An arginine on a loop of the target, a DUF6946 domain-containing protein from Hyphomicrobiales, meets two acidic side chains of a 67-residue helical minibinder. All structures and binding outcomes here are computed predictions, not measurements.

Target sequence: MAALPARPDGRHPKRSFRVIEQFAPEFHLNRSLAVKRKIYLPSPGPAAWQQFLAEPEKQWRLGYSARTLAHCWEDSDGLPPEIAALLIAVPEHKVPLPGGSRDSQNDVFALVRFDGLTCASTIEGKVGEPFGPTVGEWFKSPSEGKVTRMRHICELLGLSDVPPADIRYQLLHRSASALIEAKRFKTDEAAMIVHSFSPTNAWFDDFVSFADLFGVRPEIGKPNEIVLRSGVRFRIGWAPGNPAYLSV

Starting binder: GALRVFRKIEKVLYQIFRLKMRLDEAEHDGDEELAAELRRQIDAKDDEVEALTLEYKRAQEAEAAAQ

The two are predicted to dock like this:
Amino acid sequence: MAALPARPDGRHPKRSFRVIEQFAPEFHLNRSLAVKRKIYLPSPGPAAWQQFLAEPEKQWRLGYSARTLAHCWEDSDGLPPEIAALLIAVPEHKVPLPGGSRDSQNDVFALVRFDGLTCASTIEGKVGEPFGPTVGEWFKSPSEGKVTRMRHICELLGLSDVPPADIRYQLLHRSASALIEAKRFKTDEAAMIVHSFSPTNAWFDDFVSFADLFGVRPEIGKPNEIVLRSGVRFRIGWAPGNPAYLSV
Amino acid sequence: GALRVFRKIEKVLYQIFRLKMRLDEAEHDGDEELAAELRRQIDAKDDEVEALTLEYKRAQEAEAAAQ
Repeated sequence: MAALPARPDGRHPKRSFRVIEQFAPEFHLNRSLAVKRKIYLPSPGPAAWQQFLAEPEKQWRLGYSARTLAHCWEDSDGLPPEIAALLIAVPEHKVPLPGGSRDSQNDVFALVRFDGLTCASTIEGKVGEPFGPTVGEWFKSPSEGKVTRMRHICELLGLSDVPPADIRYQLLHRSASALIEAKRFKTDEAAMIVHSFSPTNAWFDDFVSFADLFGVRPEIGKPNEIVLRSGVRFRIGWAPGNPAYLSV
Repeated sequence: GALRVFRKIEKVLYQIFRLKMRLDEAEHDGDEELAAELRRQIDAKDDEVEALTLEYKRAQEAEAAAQ
């Protein structure tokens, strides 16, 4: 017998690798089905990352984060120390959030070992562009779906109120994604890491503003440990990448 | 040098960001004519980023050779 869920999907795995399924509480908050099973094979190299992009002809371009990140992460010496004990990486990983049909898409989701603990990490690859809209822009006259989503994100992050208008929304939902995945994979910690290939560390001030929500003052290249109000261990960091990857 | 070229890339990336914000609004409003124009402008800026990135690579190589 291979069917562990109450309603199997009609497949009968025999001696295959077990895929983790989540049957969890989003049935109450999210009309999406349970997280799809994924089967991973060893990567044949950076070009294969294109298959995960919604618009590869526009996104897989010299000087843009998708291509830069893929070449860096496939290079054996490319990863910063806090990610170097990588267990698995999932490019373009989507995490459902309540309040609408759009998932939180993360440039990479990674399971890593850090300081002897396991960590579920979402990675934002950055080359020089802003983090997207601020809360003030994204949450202007919000729909019921956006209100639901913001409330859920704030609950996960232990924030009492809607964050200040200047906070970048992307940092919020990428952090929430890490916390959701840490619960799903039962890791010791969650993390949200900006992997920036900008030689000027463009938009680091927006990351500082985000970190201030948790009372931490970040330094480039050094992760910051946070114990959320929930008791969950959470890490945020700005990891500088080698700008040489911008032109590969 | 290479940093000067990267600062040009930053400026173009910011221009693309602003165009994408306008594109999202145009698509939400159903203004397909404006959306099509904004997509063309973004495409041109994407080409400019690629060209500047090649220039950045040459500048990095020149600086490395001078060290």

Every change is made in the binder, and each mutant is compared with the parent sequence, the best design so far.

## Mutant 1

Would dropping L54->F mean missing a better binder?

Result: No, predicted binding declines. On binder helix 2, leucine and phenylalanine both rest against target L62, so the larger ring finds no new partner. Contacts elsewhere come and go without clearly explaining the decline.

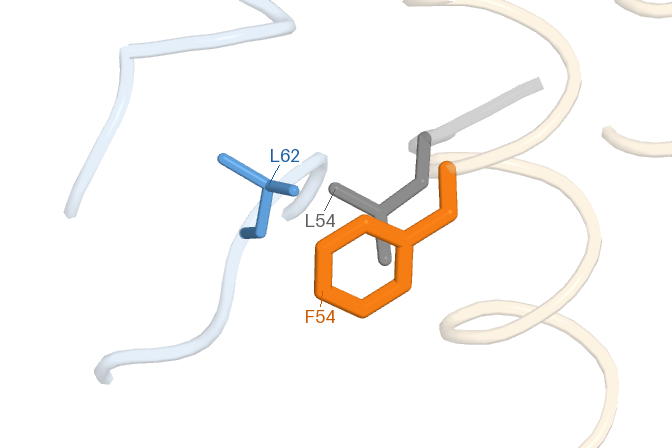
L54->F beside target L62, with the old side chain gray, the new one orange and target residues blue. These views use one predicted model apiece and draw its polar contacts as dashes; some don't hold up in repeat predictions, and the text doesn't count them.

## Mutant 2

Do R4->K and T53->V together damage binding?

Result: They do; modelled binding suffers. Binder position 4 has no lasting contact either way. At 53, valine keeps target L62 and S247 but loses G63. The binder also shifts, and its M21 leaves target E137. Neither change can be blamed alone.

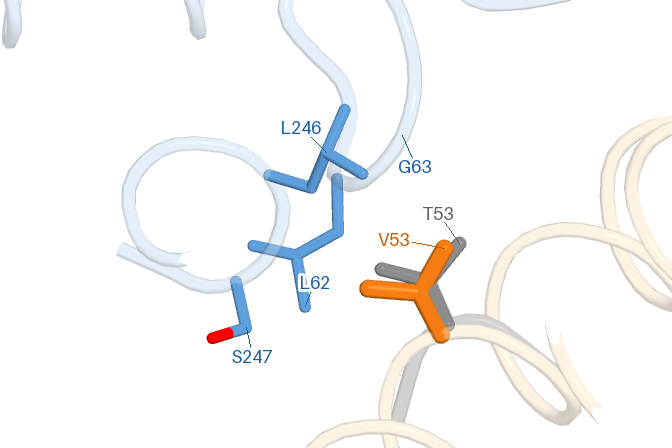
T53->V with target L62, G63, L246 and S247.

## Mutant 3

Does the D46->E mutant bind less or more avidly than the parent sequence?

Result: Far less avidly, the prediction says. Binder D46 lies against target Y64 and hydrogen-bonds to it. With glutamate, the binder cannot be placed reliably. The charge is unchanged, so the extra length may be the trouble.

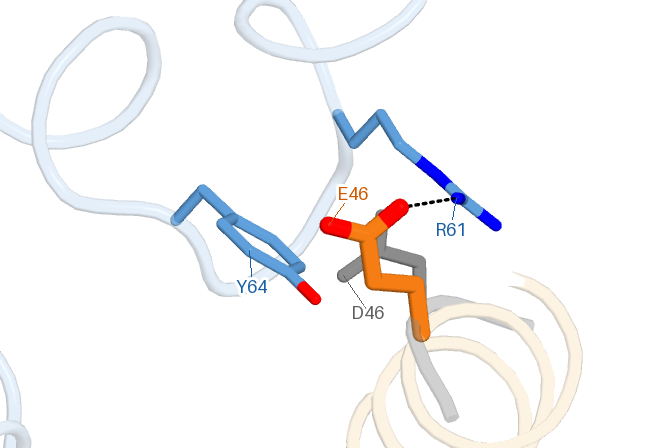
D46->E with target R61 and Y64.

## Mutant 4

Would E50->D be expected to raise or lower binding?

Result: Lower it, by a large predicted margin. Binder E50 forms a salt bridge with target R61, and the mutant has no dependable binding arrangement. Aspartate, one carbon shorter, may not reach the arginine well.

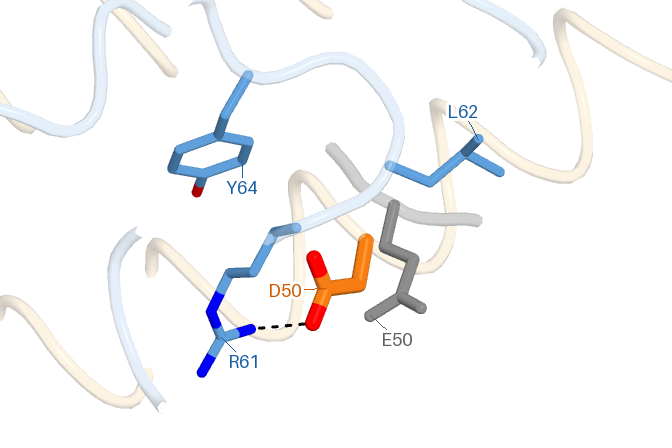
E50->D with target R61, L62 and Y64.

## Mutant 5

Do F17->Y and L54->E push affinity up or down?

Result: Up, sharply, in the prediction, and both changes enter the parent sequence. On binder helix 1, tyrosine keeps the ring's contacts with target P130 and G132 and adds hydrogen bonds to E137 and R168. Binder E54 touches target L62 as leucine did, and binder D43 gains a salt bridge to target K58. The tyrosine hydroxyl is a plausible source of the gain, though the pair leaves the credit unsettled.

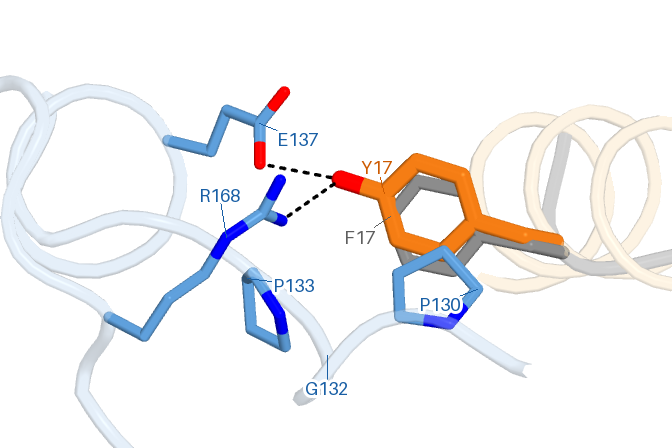
F17->Y with target P130, G132, E137 and R168.

## Mutant 6

What does L3->N do to target engagement?

Result: Engagement is predicted to weaken. Binder L3, early in helix 1, sits against target P199, which asparagine only grazes. A nonpolar side chain probably suits the proline ring better than a small amide.

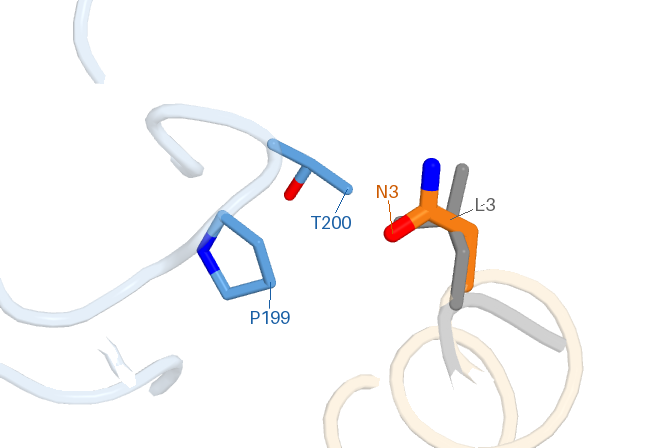
L3->N with target P199 and T200.

## Mutant 7

Would passing over F6->Q with T53->Q mean missing a better binder?

Result: No, predicted binding is about the same, and the parent sequence stays. Binder F6 covers target S198, P199, T200 and L246, while glutamine keeps only P199. Binder Q53 retains target L62 and G63 but loses S247. New hydrogen bonds, from binder E10 to target S198 and binder Q60 to the target P243 backbone, may offset the lost packing.

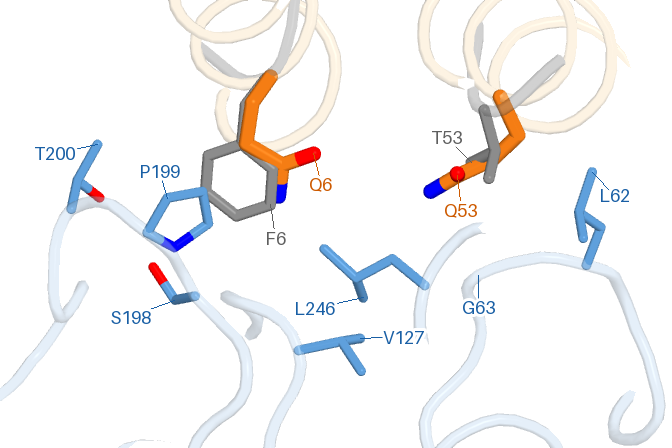
F6->Q and T53->Q with target L62, G63, S198, P199, T200 and L246.

## Mutant 8

Does L13->K damage binding?

Result: It doesn't; computed binding is stable, though the change is not kept. Binder L13 nestles against target Y64, G128 and E129. Lysine instead runs along V127 and E129 and hydrogen-bonds to the backbone of G63 and V127, apparently an even trade.

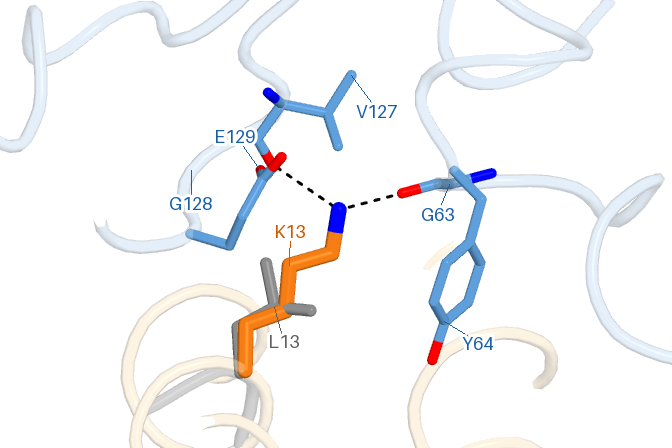
L13->K with target G63, Y64, V127, G128 and E129.

## Mutant 9

With D46->I and D47->Q, does the binder hold on less or more avidly?

Result: Much less avidly, as modelled. In the parent sequence, D46 hydrogen-bonds to target Y64 and D47 pairs with target R61. The mutant has no trustworthy placement. Isoleucine's side chain cannot hydrogen-bond and glutamine has no charge, so either loss could matter.

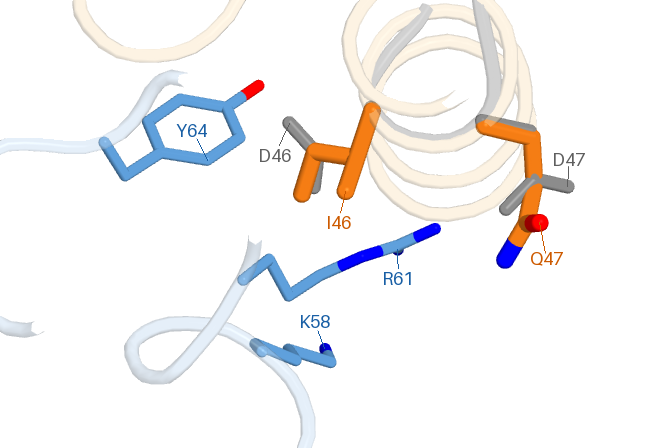
D46->I and D47->Q, overlaid on the parent's pose, with target K58, R61 and Y64.

## Mutant 10

Relative to the parent sequence, would Y17->F with V49->N raise or lower binding?

Result: A steep fall is predicted. Binder F17 still meets target P130 and G132 but lacks the hydrogen bonds to E137 and R168. Binder N49 keeps target Y64 and loses G63. This fits a useful role for the hydroxyl, although replacing a nonpolar valine with an amide may also cost something.

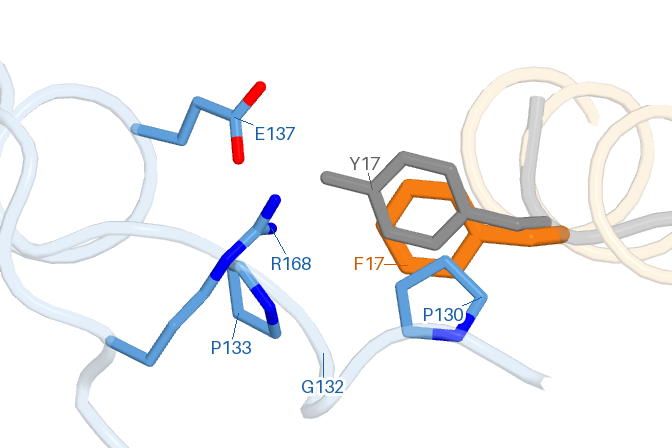
Y17->F with target P130, G132, E137 and R168.

## Mutant 11

In your opinion, does E10->R move affinity up or down?

Result: Down, by prediction. Binder E10 touches and hydrogen-bonds to target T200, whereas arginine lies against A202. Losing the threonine bond is a likely reason.

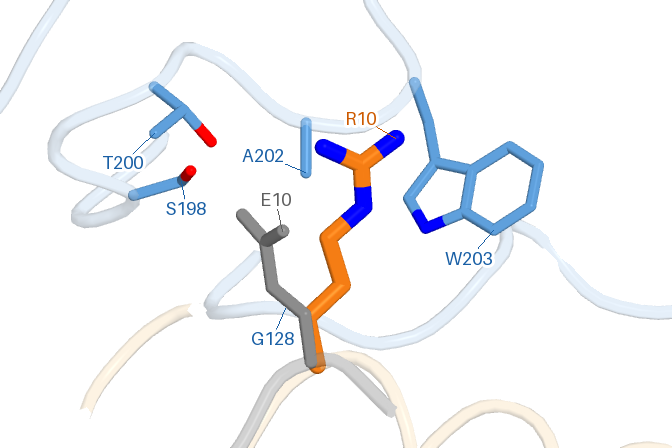
E10->R with target S198, T200 and A202.

## Mutant 12

What consequence should Y17->K have for engagement?

Result: Weaker engagement is expected. Lysine keeps target P130 but gives up G132 and the hydrogen bonds to E137 and R168. Binder R18 gains a salt bridge to target E137, seemingly too little to replace a ring with a polar tip.

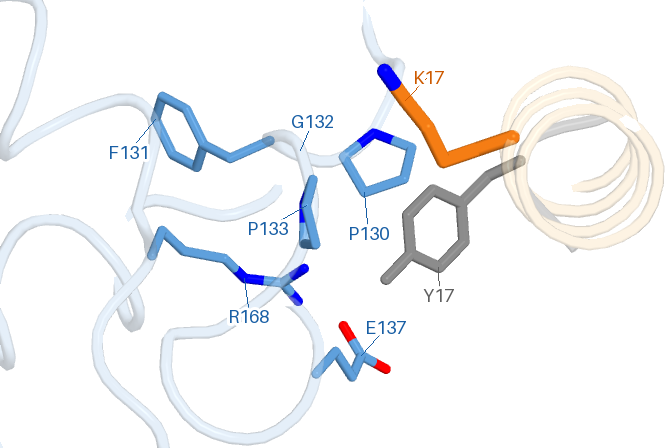
Y17->K with target P130, G132, E137 and R168.

## Mutant 13

If E50->L is left off the panel, is a better binder missed?

Result: No, predicted binding drops greatly. The salt bridge to target R61 disappears, and leucine only brushes L62. Since aspartate also fares badly, binder position 50 appears to need both charge and reach.

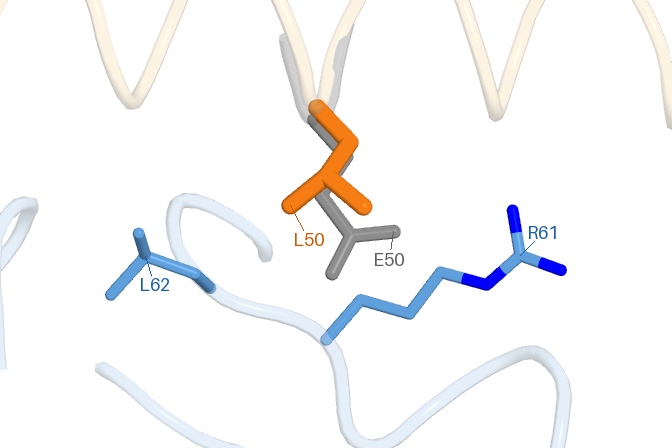
E50->L with target R61 and L62.

## Mutant 14

Is binding harmed by L3->R together with R7->D?

Result: It is; modelled binding suffers badly. Binder position 3 moves from target P199 to T200, and position 7 loses its faint touch on T200. Binder F6 and E10 no longer nestle against that threonine, and binder D43 parts from target K58. The result fits a preference for leucine at 3, but the changes are not separated.

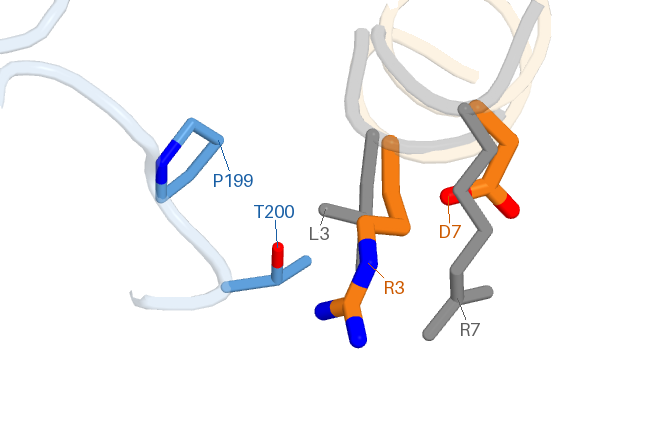
L3->R and R7->D with target P199 and T200.

## Mutant 15

May I ask whether the E10->Q mutant binds less or more avidly?

Result: About equally avidly, as computed, so E10 stays. Glutamine preserves the hydrogen bond to target T200 while leaning on A202. Set beside the arginine mutant, this suggests the bond matters more than a negative charge.

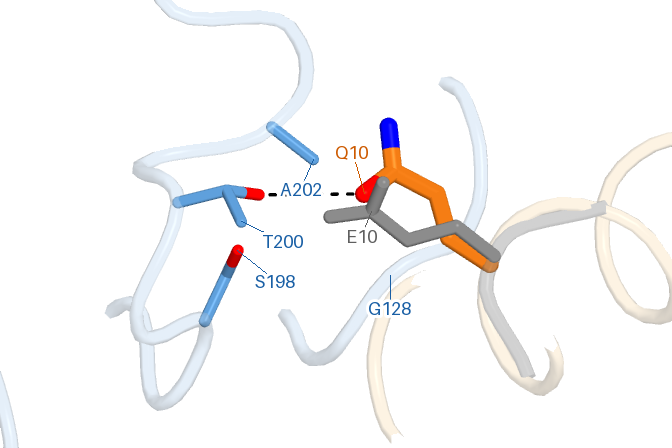
E10->Q with target S198, T200 and A202.

## Mutant 16

Should D47->E raise or lower binding?

Result: Neither; predicted binding is about level, and D47 remains. Its salt bridge to target R61 dwindles to a glancing contact with glutamate. That bridge therefore seems more dispensable than the one from binder E50.

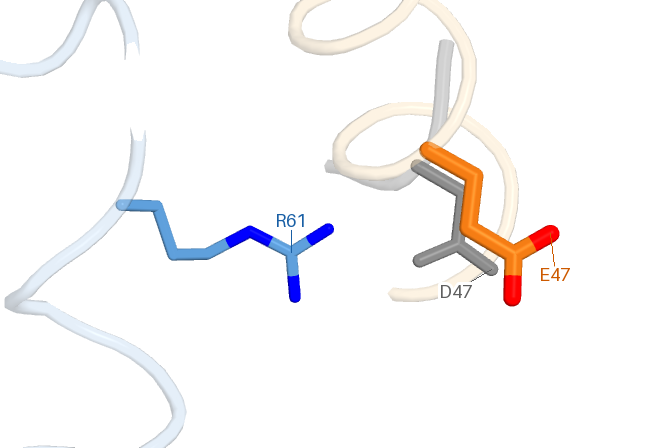
D47->E with target R61.

## Mutant 17

Which way does T53->Y push affinity?

Result: Up, in the prediction, and the change is kept. Binder T53 touches target L62, G63 and S247. Tyrosine gives up S247, keeps the others, reaches Y64 and L246, and hydrogen-bonds to the G63 backbone. Binder R18 also pairs with target E137, and the binder D46 backbone bonds to target R61. The ring probably fills space that smaller side chains leave open.

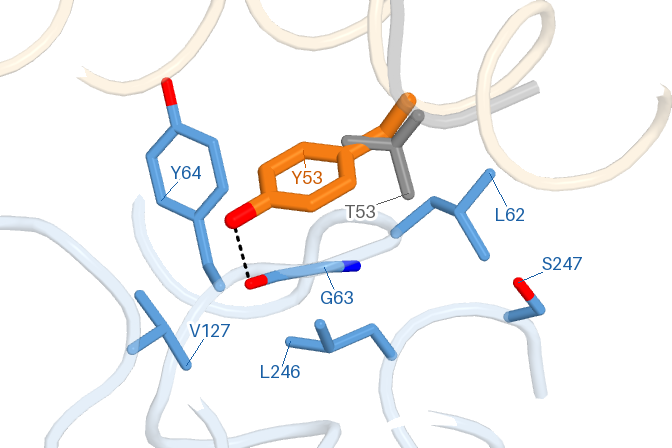
T53->Y with target L62, G63, Y64, L246 and S247.

## What does this target want from a binder?

The best design overall carries F17->Y, L54->E and T53->Y, and is predicted to bind far better than the start.

Final binder: GALRVFRKIEKVLYQIYRLKMRLDEAEHDGDEELAAELRRQIDAKDDEVEALYEEYKRAQEAEAAAQ

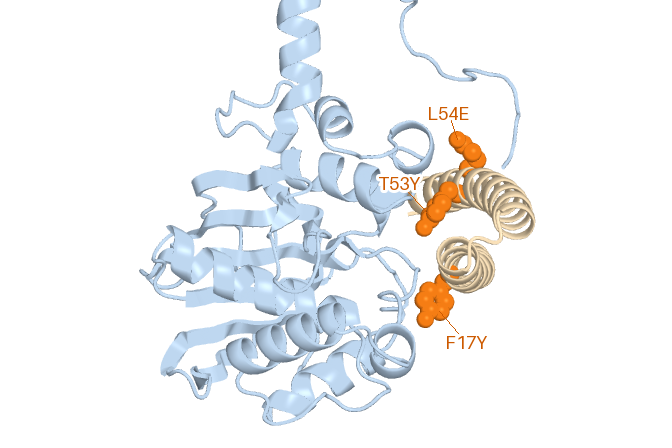
The final complex, with the target pale blue, the binder pale orange and side chains that differ from the start as orange spheres.

On binder helix 1, the predictions favor tyrosine at 17, with its ring against target P130 and G132 and its hydroxyl toward E137 and R168. They also favor leucine at 3 beside target P199, and glutamate or glutamine at 10 to bond with target T200. Binder F6, Y14 and M21 supply further packing, though the last two are untested.

On helix 2, they favor glutamate at 50 for target R61, aspartate at 46 for target Y64, and tyrosine at 53 to span target L62, Y64 and L246. The binder appears to tolerate lysine at 13, glutamate at 47, and glutamines at 6 and 53 together.

The predictions argue against lengthening binder D46, shortening E50 or making it nonpolar, and placing asparagine at 3, arginine at 10, lysine at 17 or phenylalanine at 54. Near target R61 and Y64, even a swap that keeps the charge can carry a large predicted cost.